Q: The target is the low molecular weight protein-tyrosine-phosphatase wzb from Exiguobacterium.

Target sequence: MSTRRVLFICTGNTCRSPMAMALLRSKVADQEFDVRSAGLRSMQGFDASENALQVLRERGIELEHYTQVFDDVLGRWSDIILTMTRQHKQEVGERYPELKERTFTLYEYVTGLERDINDPYGGSMNVYRQVRNELEPLVNRLVLKLTQNGNGRKTPDTRKLPKKQPKQTGE

Starting minibinder: MNLFKLTPKEMIELWKKVRGMKLNEKEARALYDGMMYILIKAMENGEDKEIIKQLEKDLIEIKKKLEEARREAAQ

A model of the two together, with the target as the first chain:
Amino acid sequence: MSTRRVLFICTGNTCRSPMAMALLRSKVADQEFDVRSAGLRSMQGFDASENALQVLRERGIELEHYTQVFDDVLGRWSDIILTMTRQHKQEVGERYPELKERTFTLYEYVTGLERDINDPYGGSMNVYRQVRNELEPLVNRLVLKLTQNGNGRKTPDTRKLPKKQPKQTGE
Amino acid sequence: MNLFKLTPKEMIELWKKVRGMKLNEKEARALYDGMMYILIKAMENGEDKEIIKQLEKDLIEIKKKLEEARREAAQ
């Protein structure tokens, strides 16, 4: 079974996409999935929001994360790009039209619904918990979708994903 | 004070006032989170380029203060 490359996208790579990334990583094996995240408007090498890290710790997940700025290198690295909002999806496709066919909102990819995951940034811990609680079932569906039908039985024949991709921080 | 409600200019002026102070880890983290939030919102809202550049410079400086405070707390 080939390693799948999954890239989560939000605006700053400080809250939503690091949470989604950490939740997926906690539920899949590294030999099956290489999971990263990036931001459309960010600076390279900064910390995730403390509240995002804390709500992950409430689930027993300790995340070491530094922000990454989305670019074509990360986009081409990915097999699937999963955005938090429809606006993110549109912006990825406008910046890099060749990535449109691999770019979906997380909601549409796993449920078929056209919905956004709200930005908790600037909010209370409770707002961050609501976003985490929204993400958890979506990530659970993502695991099933990636491992059971299209991914558990066949992977794209023309693509092999190296397990040892560079770290997301752009070392 | 709620740093997330400040304008970009107010955040820049706040940093000017406090940048010379000794900050513990909690204080440095609050300023870091606030500045990062204001920068991301400024970028999203199409803020003036010179204001965005100043926010970026200030965020780099705050990150250094946070790293310093973390090292001191580990001693």
């Amino acid at each position: 079974m080939s390693t799948r490359r999954v890239l989560f996208i939000c605006t700053g790579n400080t809250c939503r996409s690091p949470m989604a990334m950490a939740l997926l990583r906690s539920k899949v094996a590294d030999q099956e999935f290489d999971v990263r995240s990036a931001g459309l408007r960010s600076m390279q090498g900064f910390d995730a929001s403390e509240n995002a890290l804390q709500v992950l710790r409430e689930r027993g997940i300790e995340l070491e994360h530094y922000t990454q700025v989305f670019d074509d290198v990360l986009g081409r690295w990915s097999d699937i790009i999963l955005t938090m909002t429809r606006q993110h999806k549109q912006e990825v496709g406008e910046r890099y039209p060749e990535l449109k066919e691999r770019t979906f909102t997380l909601y549409e990819y796993v449920t078929g619904l056209e919905r956004d995951i709200n930005d908790p940034y600037g909010g209370s811990m409770n707002v961050y918990r609501q976003v985490r609680n929204e993400l958890e079932p979506l990530v659970n569906r993502l695991v099933l979708k990636l491992t059971q039908n299209g991914n558990g039985r066949k992977t794209p024949d023309t693509r092999k994903l190296p397990k040892k991709q560079p770290k997301q921080t752009g070392e | 004070m709620n740093l997330f409600k400040l304008t970009p200019k107010e955040m820049i002026e706040l940093w000017k006032k406090v940048r010379g102070m000794k900050l513990n880890e909690k204080e440095a983290r609050a300023l870091y989170d606030g500045m990062m939030y204001i920068l991301i919102k400024a970028m999203e809202n199409g803020e003036d380029k010179e204001i965005i550049k100043q926010l970026e410079k200030d965020l780099i400086e705050i990150k250094k203060k946070l790293e310093e405070a973390r090292r001191e707390a580990a001693q």

A: All structures and outcomes here are computed, not measured by experiment.

Q: In the binder, Arg29 forms salt bridges with target Asp47 and Glu50, Tyr37 contacts Tyr121 and Gly122, Met43 lies against Arg41, and Ile60 touches the target's own Met43. Would arginine 29 to glutamate, tyrosine 37 to tryptophan, methionine 43 to phenylalanine and isoleucine 60 to glycine together hurt binding?

A: Yes, they're predicted to hurt badly, leaving no reliable bound structure. Glutamate facing two acids may be repelled, but the four substitutions can't be separated. The starting design remains the current lead.

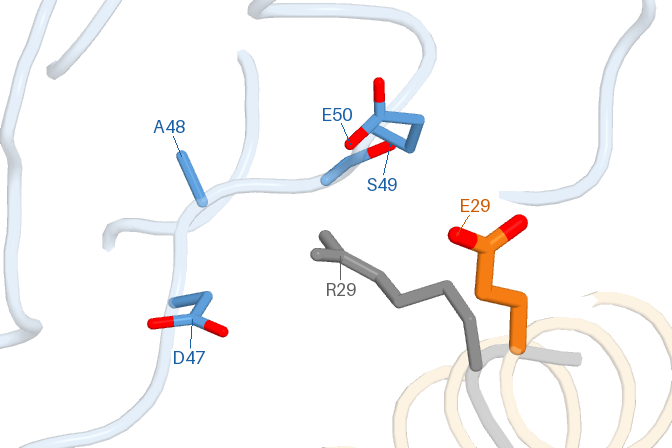
Arginine 29 to glutamate near target Asp47 and Glu50, with the old side chain gray, the new one orange and target residues blue. Here and below, any dashes link polar atoms that lie close in one sampled model; the text counts only contacts that most of the models share.

Q: Identify the impact of glycine 34 to serine with leucine 59 to isoleucine. Gly34 has no stable target contact, while Leu59 rests on target Phe46.

A: Predicted binding strength increases, and this mutant becomes the current lead. Ile59 reaches both target Met43 and Phe46, although binder Arg29 loses a hydrogen bond to the Ala48 backbone. Ser34 stays off the target. Broader nonpolar contact could explain the gain, as could serine steadying the binder's second helix.

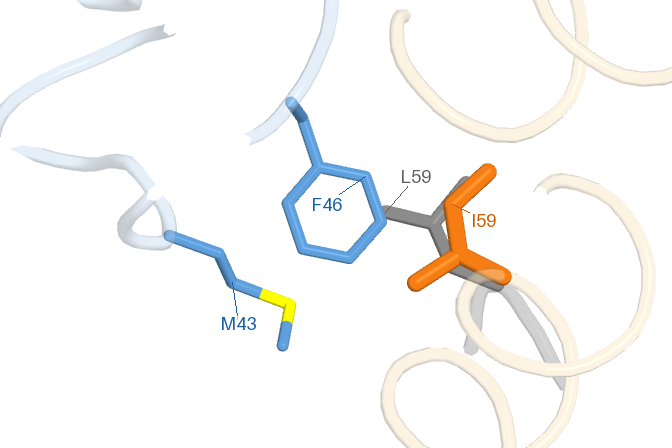
Leucine 59 to isoleucine beside target Met43 and Phe46.

Q: Explain what isoleucine 40 to leucine, lysine 41 to glutamine, isoleucine 60 to leucine and lysine 63 to leucine do together. The old residues meet target Gly12, Asp119, Met43 and Phe46, respectively.

A: They severely impair predicted binding, and no dependable complex emerges. Removing the Lys41 salt bridge while reshaping three packing contacts may be too disruptive. The current lead stands.

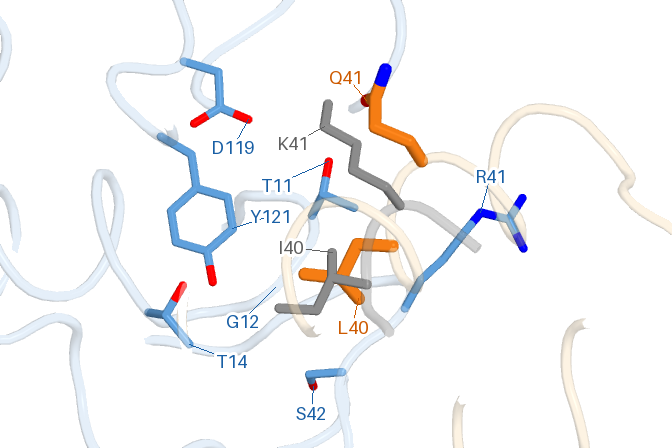
Isoleucine 40 to leucine and lysine 41 to glutamine near target Gly12, Asp119 and Tyr121.

Q: Would methionine 43 to tyrosine, lysine 53 to glutamate, isoleucine 59 back to leucine and isoleucine 60 to leucine hurt? Binder Met43 touches target Arg41, Lys53 has no regular partner, both isoleucines touch target Met43, and Ile59 also meets Phe46.

A: Yes, they're predicted to hurt, so they are dropped. Tyr43 adds target Ser42 and Leu60 adds Phe46, but Leu59 loses target Met43. The binder's Arg29 salt bridge to Asp47 and Tyr37 backbone hydrogen bond to Tyr121 also disappear. These losses may outweigh the added packing.

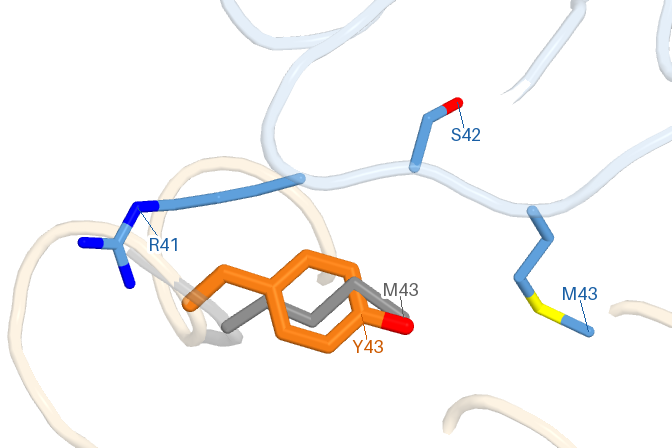
Methionine 43 to tyrosine beside target Arg41, Ser42 and Met43.

Q: Binder Met36 sits against target Thr14 and Phe46. Identify the impact of methionine 36 to leucine.

A: Predicted binding strength falls sharply, with no convincing bound arrangement. Both residues are nonpolar, so shape is the likely issue: slender, flexible methionine may fit where branched leucine cannot. Met36 stays.

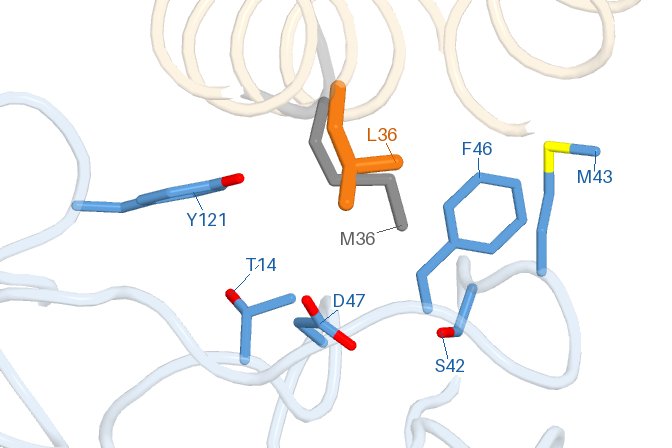
Methionine 36 to leucine among target Thr14, Phe46 and Tyr121.

Q: Explain what arginine 29 to leucine does, given the arginine's salt bridges to target Asp47 and Glu50.

A: It leaves predicted binding essentially unchanged and isn't adopted. Leu29 still leans on Glu50, and binder Lys63 forms a salt bridge with Asp47, perhaps compensating. The Tyr37 backbone hydrogen bond to target Tyr121 is lost. Positive charge at position 29 seems dispensable in this setting.

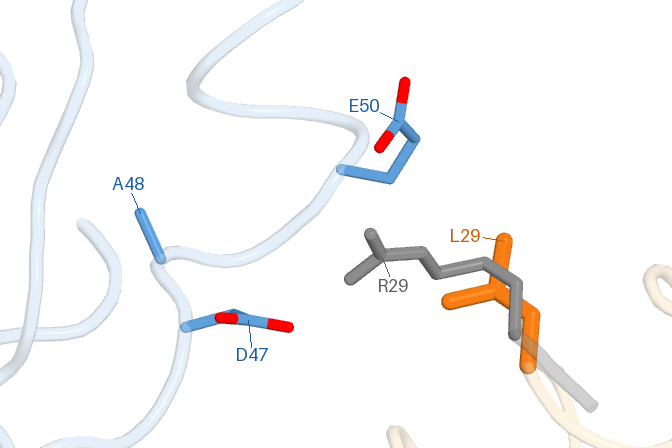
Arginine 29 to leucine near target Asp47, Ala48 and Glu50.

Q: Binder Tyr32 lies against target Phe46 and Asp47 and hydrogen bonds to the Asp47 backbone. Would tyrosine 32 to histidine hurt?

A: No, it should actually help a great deal, and this mutant becomes the current lead. His32 keeps only the packing against Asp47, and binder Tyr37 loses its backbone hydrogen bond. However, binder Arg29 and Asp33 gain hydrogen bonds to the backbones of target Ala48 and Glu50, respectively. The smaller ring may let the helix settle better against this loop.

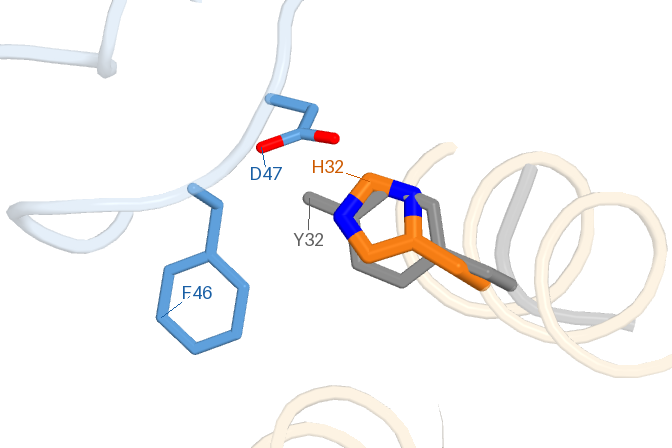
Tyrosine 32 to histidine beside target Phe46 and Asp47.

Q: Identify the impact of tyrosine 37 to phenylalanine, where the binder's ring meets target Tyr121 and Gly122.

A: Predicted binding strength is about the same, so Tyr37 stays. Phenylalanine keeps both contacts, suggesting that the hydroxyl adds little. Elsewhere, binder Glu44 loses a hydrogen bond to target Thr11.

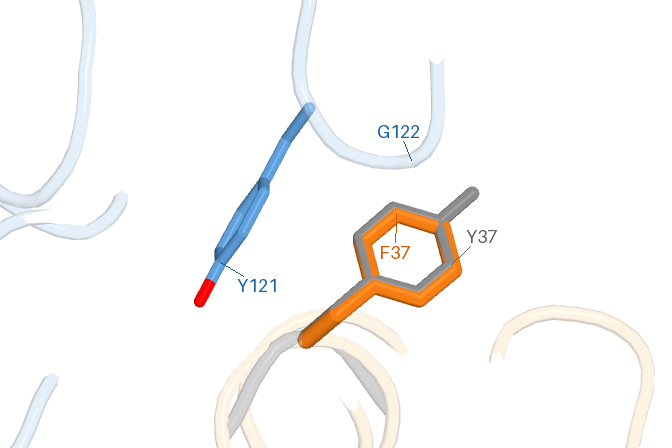
Tyrosine 37 to phenylalanine beside target Tyr121 and Gly122.

Q: Binder Arg29 now packs and pairs with target Asp47 and Glu50 and hydrogen bonds to the Ala48 backbone. Explain what arginine 29 to tyrosine does.

A: It impairs predicted binding, and the current lead is kept. Tyr29 touches only Glu50, hydrogen bonding to its backbone, while binder Asp33 switches from that backbone to target Tyr121. Since leucine was tolerated earlier, this rearrangement may matter more than the lost charge.

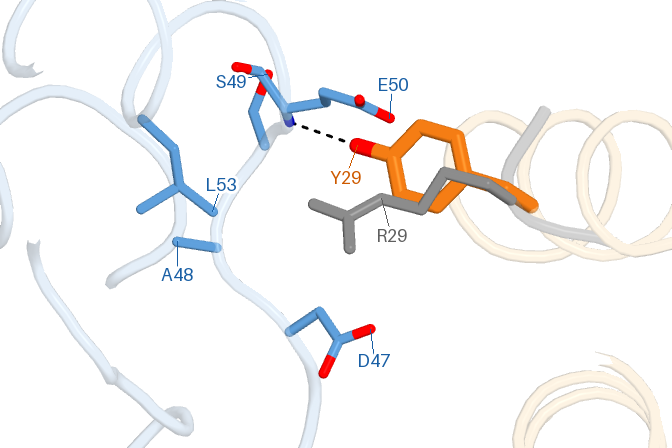
Arginine 29 to tyrosine near target Asp47, Ala48, Glu50 and Leu53.

Q: Would glutamate 56 to aspartate with isoleucine 59 to valine hurt? Both binder residues touch target Met43, and Ile59 also touches Phe46.

A: Yes, they're predicted to hurt greatly, with no trustworthy complex, and neither is kept. Each side chain loses a carbon, so together they may fall short of target Met43.

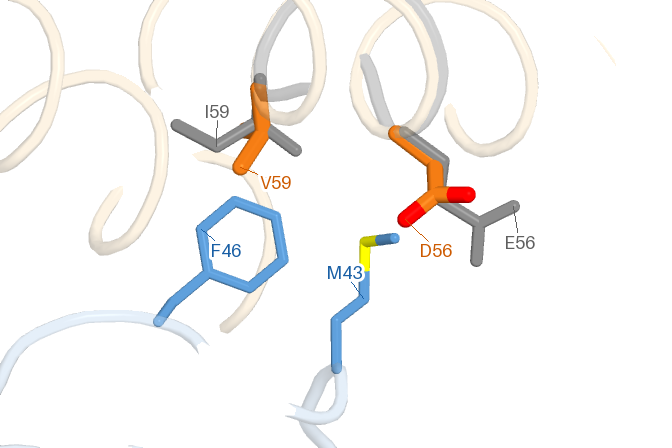
Glutamate 56 to aspartate and isoleucine 59 to valine, laid onto the earlier design's pose beside target Met43 and Phe46.

Q: Binder Met43 rests against target Arg41 and Ser42. Identify the impact of methionine 43 to glutamate.

A: Predicted binding strength drops steeply, and the model finds no reliable placement. An acid beside arginine looks attractive, but methionine probably provides nonpolar packing that a charged group can't replace. The methionine stays.

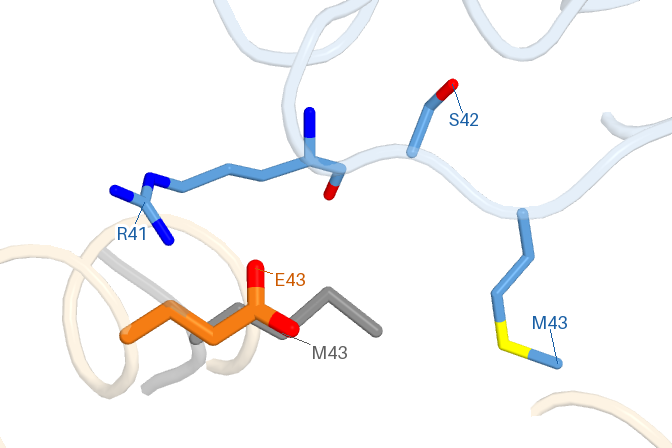
Methionine 43 to glutamate near target Arg41, Ser42 and Met43.

Q: Explain what isoleucine 60 to valine does, where the binder touches target Met43.

A: It leaves predicted binding about unchanged, and the current lead holds. Val60 only grazes target Met43 and Phe46, which suggests that close packing here contributes little.

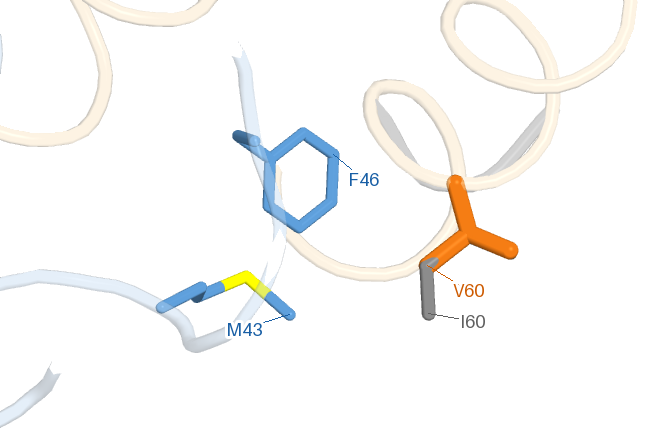
Isoleucine 60 to valine near target Met43 and Phe46.

Q: Binder Ala73 makes no lasting target contact. Would alanine 73 to glutamate hurt?

A: No, likely no real effect on predicted binding, and it isn't adopted. Glu73 also stays clear of the target, presumably facing solvent.

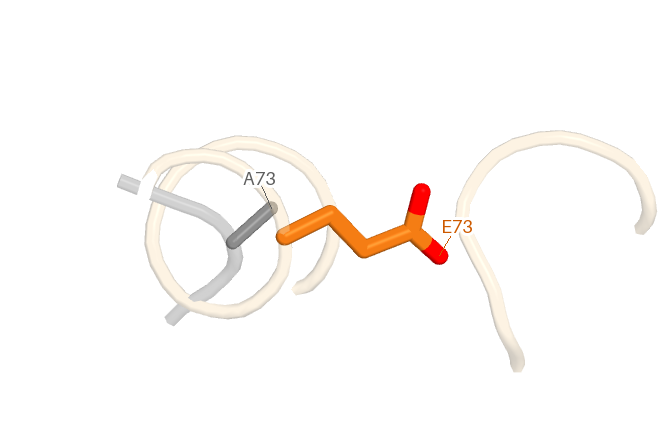
Alanine 73 to glutamate, with no target residue close enough to be drawn.

Q: Identify the impact of glutamate 44 to alanine with arginine 70 to aspartate. Binder Glu44 hydrogen bonds to target Thr11 and touches Arg41, while Arg70 forms a salt bridge with Asp47.

A: Predicted binding strength decreases greatly, with no credible complex, so both are discarded. Alanine can't make that hydrogen bond, and aspartate would put negative charge near Asp47. Either could be responsible.

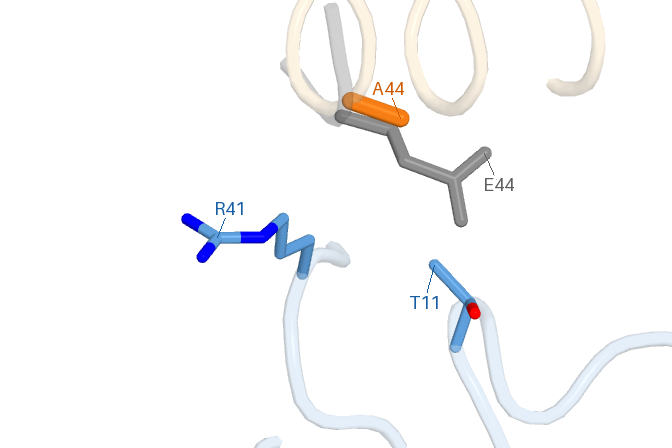
Glutamate 44 to alanine, laid onto the earlier design's pose near target Thr11 and Arg41.

Q: Explain what leucine 39 to aspartate, lysine 41 to glutamine, glutamate 44 to glutamine and lysine 63 to phenylalanine do together. Binder Leu39 touches target Met43, Lys41 now lacks a stable partner, Glu44 meets Thr11 and Arg41, and Lys63 meets Phe46 and the Gly45 backbone.

A: They strongly impair predicted binding, leaving the bound arrangement uncertain. A charge against nonpolar target Met43 is one plausible cause, though no substitution is isolated. The current lead remains.

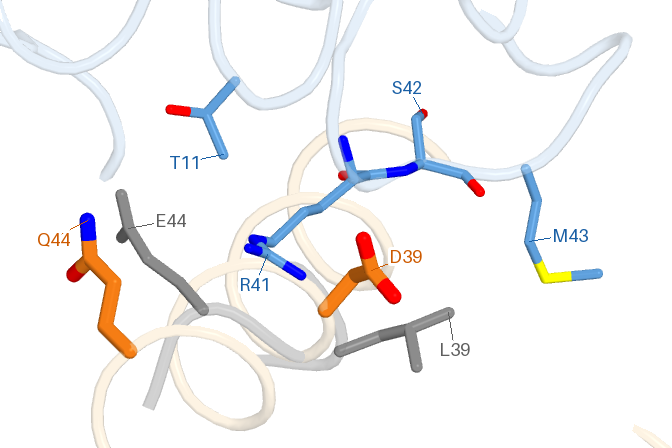
Leucine 39 to aspartate and glutamate 44 to glutamine, laid onto the earlier design's pose near target Thr11, Arg41 and Met43.

Q: Would glutamate 25 to tyrosine, arginine 29 to tyrosine, isoleucine 60 to valine and glutamate 67 to aspartate hurt? Neither binder glutamate has a regular target contact, Arg29 engages target Asp47, Ala48 and Glu50, and Ile60 touches target Met43.

A: No, they should help, and this mutant becomes the current lead. Tyr29 now lies against Asp47 and Glu50 and preserves the Ala48 backbone hydrogen bond. Tyr25 brushes Glu50, and Val60 brushes Phe46. Binder Lys63 trades its Gly45 hydrogen bond for a salt bridge with Asp47, which Leu66 also reaches.

Alone, Tyr29 fared worse and Val60 made no difference, so the gain probably involves position 25, position 67 or the combination. The contacts explain it only partly, since binder Asp67 and Asp33 sit near like charges on Asp47 and Glu50.

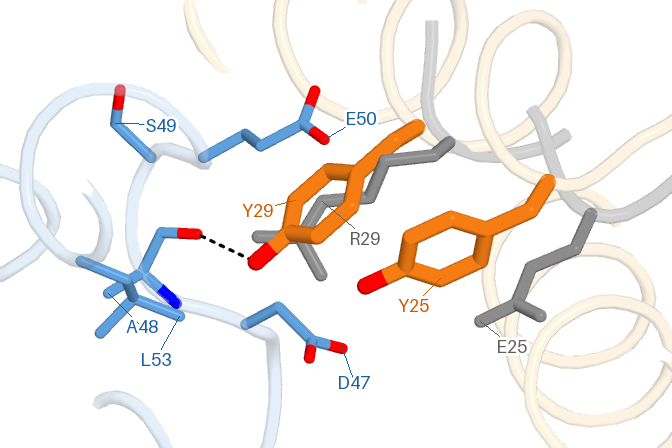
Arginine 29 to tyrosine and glutamate 25 to tyrosine near target Asp47, Ala48, Glu50 and Leu53.

Q: Which design is best overall?

A: That last mutant, which is predicted to bind far better than the start. It carries Tyr25, Tyr29, His32, Ser34, Ile59, Val60 and Asp67.

Final sequence: MNLFKLTPKEMIELWKKVRGMKLNYKEAYALHDSMMYILIKAMENGEDKEIIKQLEKDIVEIKKKLDEARREAAQ

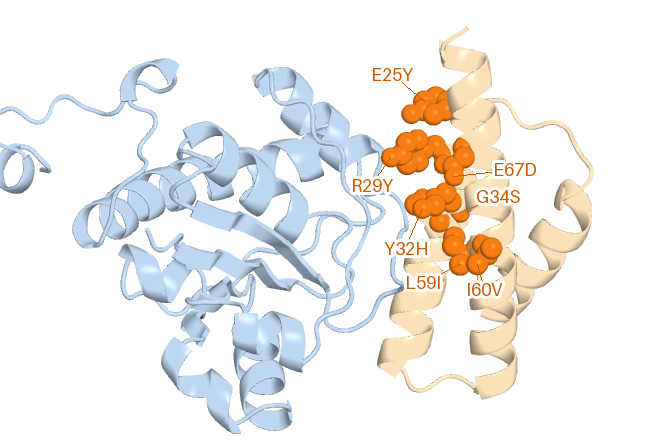
The whole final complex, with the target pale blue, the binder pale orange and side chains that differ from the start as orange spheres.

Q: What does this target want from a binder?

A: The predictions favor nonpolar cover for target Met43 and Phe46, supplied by binder Met36, Leu39 and Ile59, with valine sufficient at 60. Binder Ile40, Met43 and Glu44 meet target Gly12, Arg41 and Thr11, and either tyrosine or phenylalanine at 37 suits Tyr121.

Along target Asp47 to Glu50, they favor histidine over tyrosine at binder position 32, and hydrogen bonds to the target backbone. Binder Lys63 and Arg70 supply positive partners for Asp47. Position 29 can be arginine or, in the right company, tyrosine.

The clearest things to avoid are leucine at binder position 36 and glutamate at 43. Acids at 29, 39 or 70, removing Glu44, and shortening 56 and 59 together also look risky, though that evidence comes only from combined substitutions.